# Side-chain chemistry of a minibinder against an actinomycete acetyltransferase

This site asks a binder to pair with an exposed strand and cover aromatic and aliphatic patches while accommodating the arginines around them. The target is an acetyltransferase (GNAT) family protein from Actinomycetes, and the binder has 73 residues. All complexes are modelled, so structures and binding outcomes alike are predictions, not measurements.

Target sequence: MGTSALNEEPAGASGEAFAADVALWWTTHRHTHVAFAARLRSPEIVGMAWVALLPRAPRPGATGRLSADLQSVFVLPEHRGHGIGSALVEAASEHATRLGASRVTVHSGRRAVPVYERLGFESSRQLLHRPARS

Starting binder: QEPPDDLYLYLFTPDKATLIWNRDGKKDKIKVTNEDLFKSFYKKQLEVKELAKEAKEEGDEDFDPDNEDIFEG

Co-folded model of the target and the binder:
Amino acid sequence: MGTSALNEEPAGASGEAFAADVALWWTTHRHTHVAFAARLRSPEIVGMAWVALLPRAPRPGATGRLSADLQSVFVLPEHRGHGIGSALVEAASEHATRLGASRVTVHSGRRAVPVYERLGFESSRQLLHRPARS
Amino acid sequence: QEPPDDLYLYLFTPDKATLIWNRDGKKDKIKVTNEDLFKSFYKKQLEVKELAKEAKEEGDEDFDPDNEDIFEG
């Protein structure tokens, strides 16, 4: 049984508990985060995507700019391959653009990169990240 | 690639869900709260993540647990 006793990370252990955590967190982040959900004929949600909106600091000649970041795009495995994820991404990106975002970024999983590229996302040497030190 | 005929897309805020797309203008007859919808989805997502732990390769540096965008189109 190993030292798996260190797996006593109970927060979010059940889907119901995690959903409650998200709901509570969201009440204080309603101004920066919206969610998009896909549903089919049954009542269940089969996919979800989040958008974070980031107002950019103003500069001379460039006020009111907005950035958007796609987060946690996920489609249940049995529903993949049918265009649902692409529809979510397009709807989220169009929403962000309608609000004035000059670009939409995503930190893609490796397998999804070609899908994002077909949807018009491009890599950029000028978008850098720095891993946390330590 | 065209989405399924029976797809409904919703924009959610903490207080409401807004239907933003369906293919044929069909009315959505199902009334659920945002909380009920999120509970159902996150229950299923957690089950998928538990199964994925068994498939995760040790030392896979390309795997980013903060980016779970597996949707395949």

Each round tests one binder mutation against the parent sequence, the best design so far. Only improvements are carried forward.

## 1. Aspartate in place of Glu72

Binder Glu72, in the C-terminal loop, forms a backbone hydrogen bond with target Gly81. Carrying aspartate, the binder is essentially unchanged in predicted binding. Asp72 lies against target Arg80 instead, apparently an even exchange.

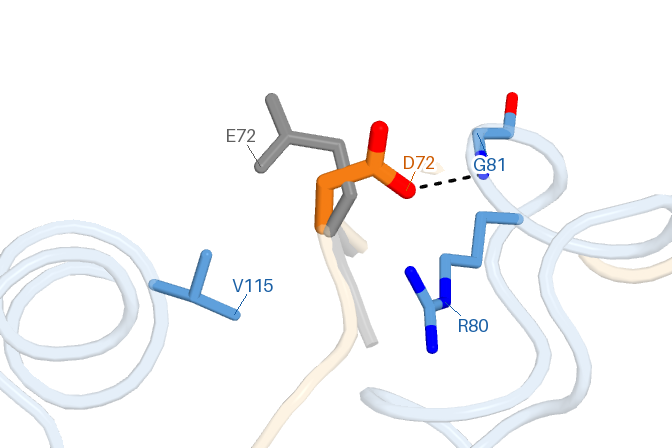
Aspartate (orange) in place of binder Glu72 (gray), with target Arg80, Gly81 and Val115 (blue). Throughout, dashed lines are the polar contacts of just the one model drawn; the discussion ignores those that don't recur across predictions.

## 2. Serine in place of Asn67

Binder loop residue Asn67 grazes target His107 and Gly109. Serine is predicted to be roughly neutral for binding. It also makes only glancing contact, now including target Ser108, so probably neither side chain contributes much.

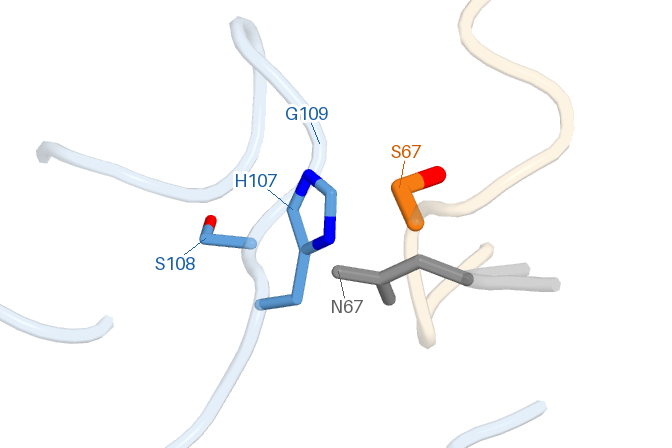
Serine in place of binder Asn67, with target His107, Ser108 and Gly109.

## 3. Asparagine in place of Leu46

Leu46, in the binder's first helix, rests against target Ser14. Predicted binding by the asparagine variant resembles that of the parent sequence. A hydrogen bond to Ser14 replaces the packing, suggesting that this spot accepts polar and nonpolar partners.

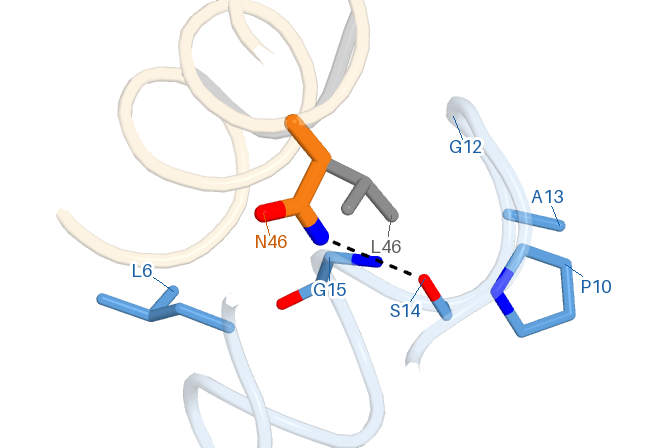
Asparagine in place of binder Leu46, with target Ala13, Ser14 and Gly15.

## 4. Glutamine in place of Tyr10

Tyr10, in the binder's first strand, pairs with the backbone of target Ala37. Carrying glutamine, the binder is impaired in predicted binding. The pairing survives and Gln10 hydrogen-bonds to target Arg39, but distant binder Gly73 loses its bonds to target Gly83 and Ser86. Tyrosine, which favors strands, may support the binding geometry better.

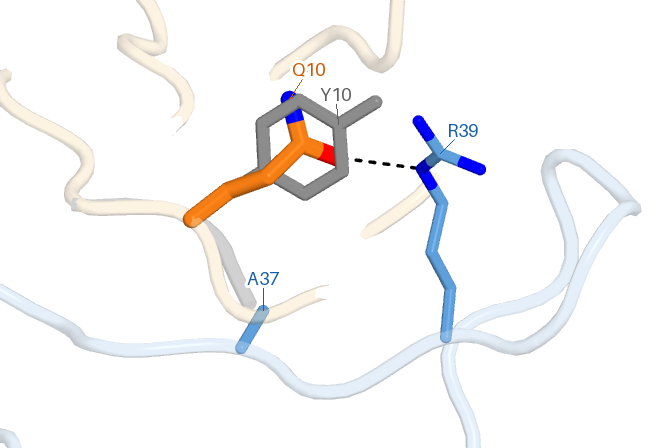
Glutamine in place of binder Tyr10, with target Ala37 and Arg39.

## 5. Glutamate in place of Asp28

Binder loop residue Asp28 forms a salt bridge with target Arg39. Glutamate is about neutral for computed binding. Glu28 makes no lasting target contact, but the negative charge remains and binder Tyr10 now hydrogen-bonds to Arg39, which may compensate.

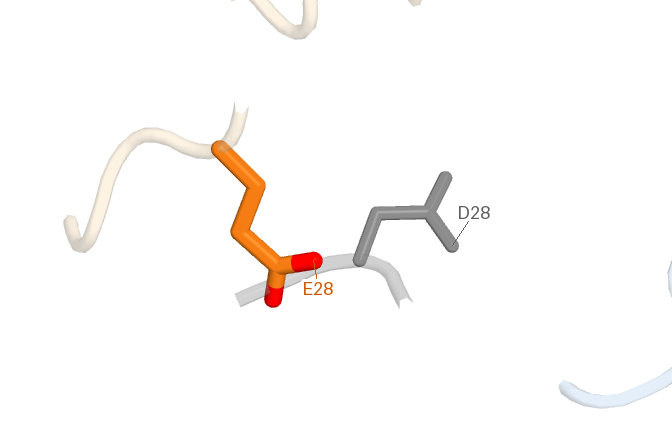
Glutamate in place of binder Asp28, with the old binder laid onto the new pose.

## 6. Histidine in place of Asp69

Asp69, in the binder's C-terminal loop, touches target Val73 and pairs with its backbone. Predicted binding by the histidine variant surpasses that of the parent sequence, which it now replaces. The pose shifts, and His69 nestles among target Leu70, Gln71, Ser72, Val106 and Ser108 while hydrogen-bonding to target Tyr116. A largely neutral ring probably suits this partly nonpolar pocket better than a carboxylate, which is costly to strip of water.

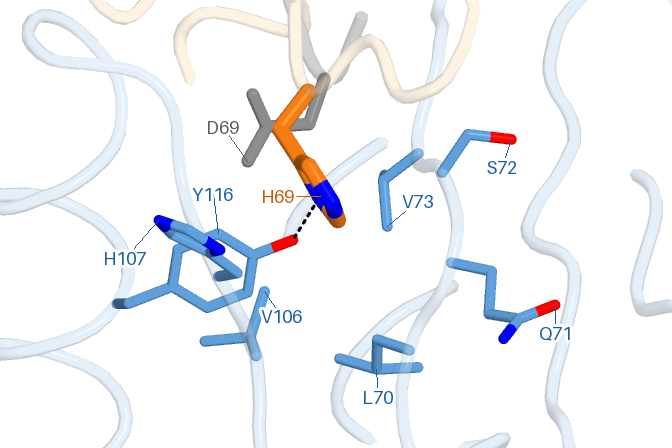
Histidine in place of binder Asp69, with target Leu70, Gln71, Ser72, Val106 and Tyr116.

## 7. Aspartate in place of Gly73

The binder's terminal Gly73 makes backbone hydrogen bonds with target Ile84 and Gly85. Carrying aspartate, the binder is little changed in modelled binding. Asp73 touches target Gly83 and hydrogen-bonds to target Ser86, seemingly trading one polar anchor for another.

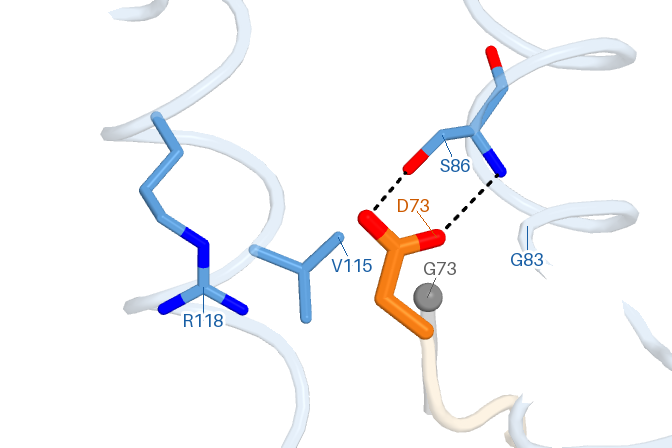
Aspartate in place of binder Gly73, with target Gly83 and Ser86.

## 8. Glycine in place of Ala52

Ala52, in the binder's first helix, only brushes target Phe74. Glycine is predicted to be unfavorable for binding. Gly52 has no persistent target contact, and binder Tyr10 and Val32 lose touch with target Arg39. So little is lost locally that glycine's tendency to loosen helices is a likelier cause.

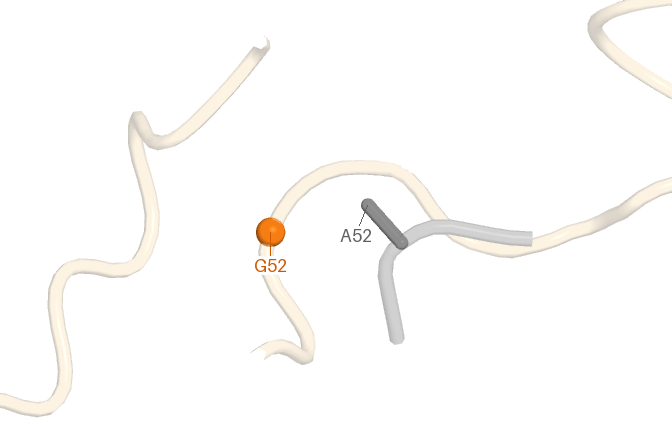
Glycine in place of binder Ala52, with the old binder laid onto the new pose.

## 9. Leucine in place of Phe38

Phe38, in the same binder helix, has no stable target contact in the current parent sequence. Predicted binding by the leucine variant trails that of the parent. Leu38 reaches target Trp26 and Met48, but binder Val32, Asp36 and Ser40 lose contact with target Pro43. The aromatic ring may help position the helix.

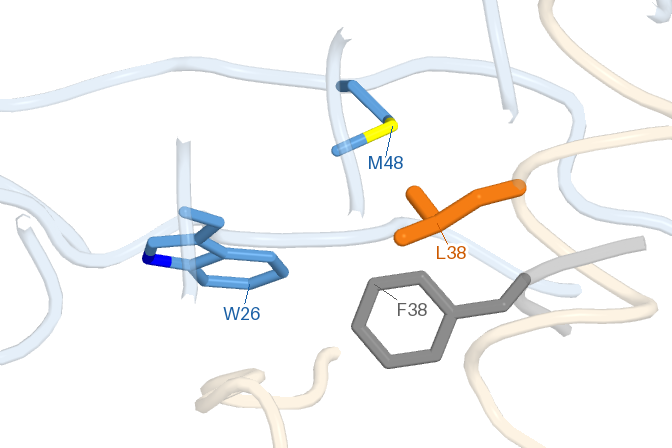
Leucine in place of binder Phe38, with target Trp26 and Met48.

## 10. Isoleucine in place of Gly73

Binder Gly73 again starts with backbone bonds to target Ile84 and Gly85. Carrying isoleucine, the binder is about level with the parent sequence in predicted binding. The pose shifts, and Ile73 gives up those bonds to lean on target Val115. Since aspartate is also tolerated, this terminus appears permissive.

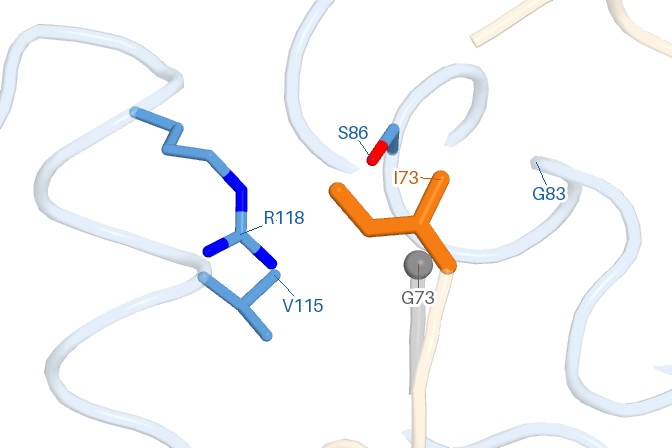
Isoleucine in place of binder Gly73, with target Gly83, Ser86 and Val115.

## 11. Lysine in place of Asp28

In the current parent sequence, binder Asp28 only skims target Arg39. Lysine is predicted to be strongly unfavorable for binding. Lys28 puts a positive charge beside the arginine, and binder Val32 loses contact with target Arg39 and Pro43. Glutamate was tolerated earlier without a salt bridge, so repulsion is the likely cause.

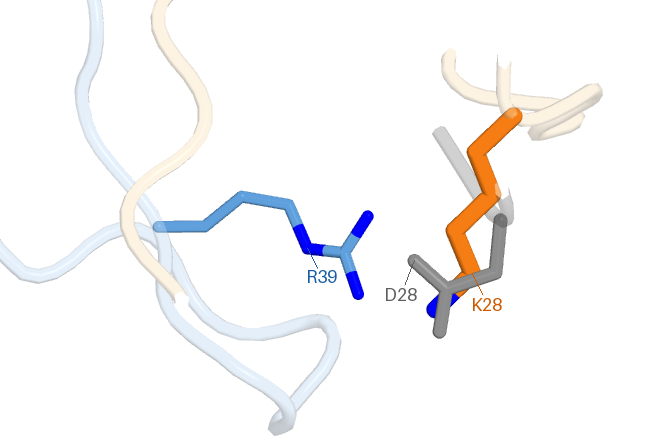
Lysine in place of binder Asp28, with target Arg39.

## 12. Serine in place of Asn67

With His69 present, binder Asn67 lies against target Gln71. Computed binding by the serine variant resembles that of the parent sequence. In a shifted pose, Ser67 hydrogen-bonds to target His107 and the backbone of target Gly109. These bonds may merely offset losses elsewhere, including contacts with target His82 and Pro43.

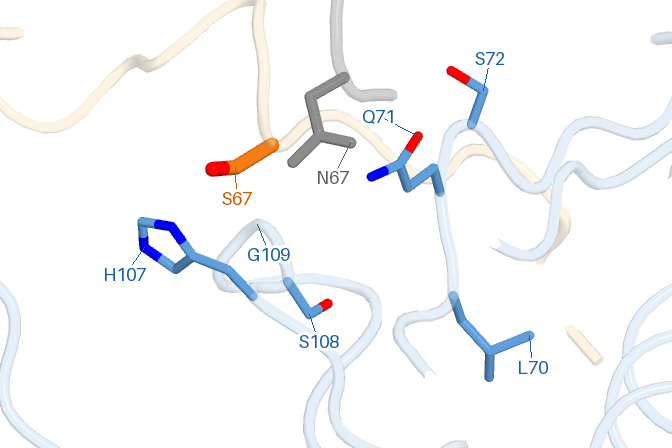
Serine in place of binder Asn67, with target Gln71, His107, Ser108 and Gly109.

## 13. Lysine in place of Asn34

Asn34, early in the binder's first helix, makes no consistent target contact. Carrying lysine, the binder is improved in predicted binding and becomes the parent sequence. The pose shifts, and Lys34 lies against target Trp26. An indole ring can engage both lysine's hydrocarbon chain and its charge, which may explain the gain, although the repositioning could also contribute.

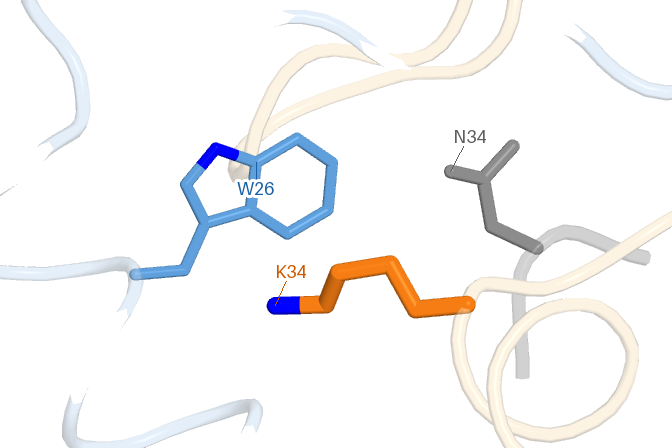
Lysine in place of binder Asn34, with target Trp26.

## 14. Phenylalanine in place of Asp6

Asp6, in the binder's N-terminal loop, touches target Leu40 and forms a salt bridge with target Arg41. Phenylalanine is close to neutral for predicted binding. Phe6 keeps only the Arg41 contact, where an aromatic ring beside the cation may stand in for the ion pair.

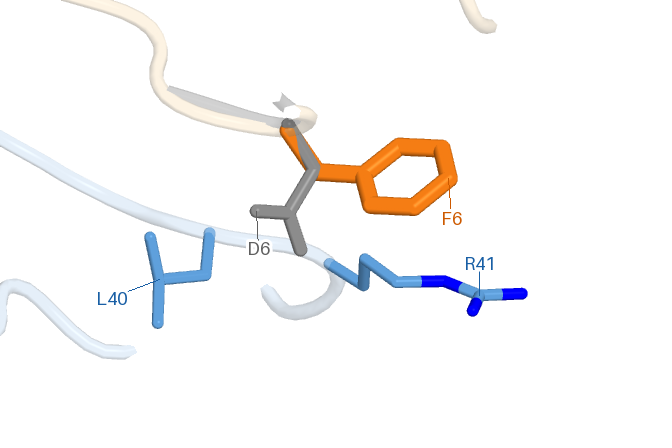
Phenylalanine in place of binder Asp6, with target Leu40 and Arg41.

## 15. Aspartate in place of His69

Binder His69 contacts target Gln71, Ser72 and Val73 and hydrogen-bonds to target Tyr116. Predicted binding by the aspartate variant trails that of the parent sequence by a wide margin. Asp69 hydrogen-bonds to Tyr116 and the Val73 backbone but loses Gln71 and Ser72. The Tyr116 bond alone thus seems insufficient, pointing again to histidine's shape and lack of negative charge.

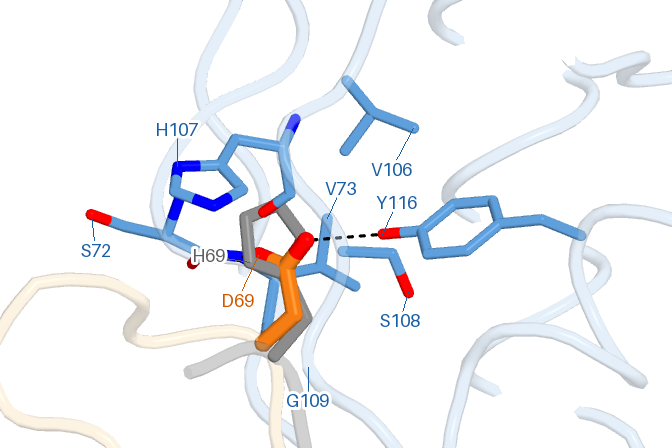
Aspartate in place of binder His69, with target Ser72, Val73 and Tyr116.

## 16. Alanine in place of Leu9

Leu9, in the binder's first strand, sits against target Ala38, Ala87 and Leu88. Carrying alanine, the binder is nearly unchanged in predicted binding. Ala9 hardly reaches this patch, while binder Pro3 picks up Ala87. The contacts do not fully explain this tolerance.

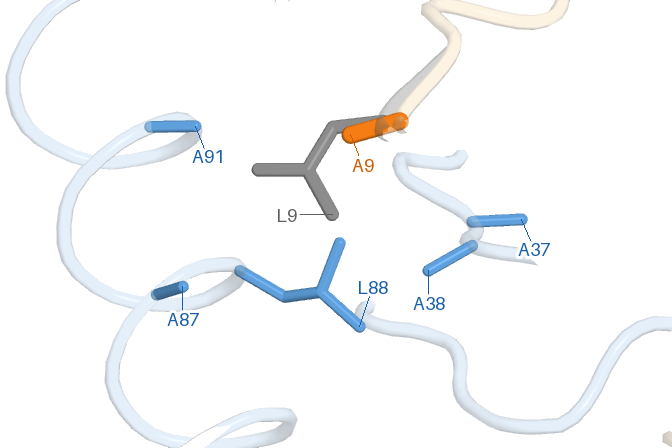
Alanine in place of binder Leu9, with target Ala38, Ala87 and Leu88.

## The final design and what the target wants

The best design comes from round 13 and carries histidine in place of Asp69 and lysine in place of Asn34. Its predicted binding is far better than the starting binder's, and its interface is modelled with confidence.

Final binder: QEPPDDLYLYLFTPDKATLIWNRDGKKDKIKVTKEDLFKSFYKKQLEVKELAKEAKEEGDEDFDPDNEHIFEG

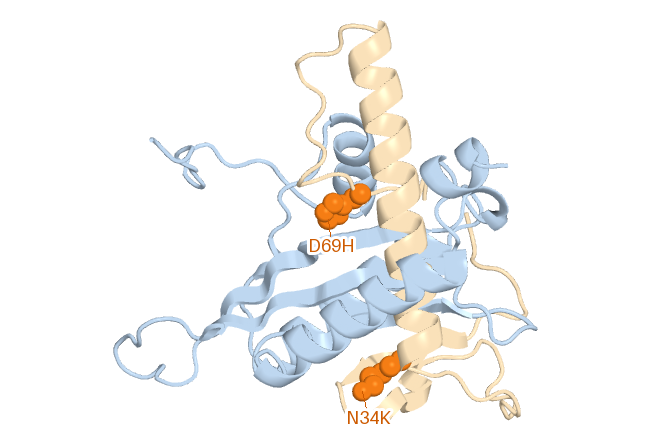
The final complex, with the target pale blue, the binder pale orange and the mutated side chains as orange spheres.

The predictions favor histidine at binder position 69, beside target Tyr116, and lysine at 34, against target Trp26. They also favor keeping tyrosine at 10, in the strand that pairs with target Ala35, Ala37 and Arg39, and phenylalanine at 38, which finally lies against target Ala19, Val22, Ala23 and Trp26. Binder Phe41 and Phe71 cover nonpolar patches around target Met48 and Val115, respectively, though neither is tested by mutation.

Binder position 28 accepts either acidic residue, and positions 6, 9, 46, 67, 72 and 73 tolerate the substitutions tried. The models argue against lysine at 28 beside target Arg39, aspartate at 69, and glycine at helical position 52. They also disfavor glutamine at 10 and leucine at 38, even though both add local contacts.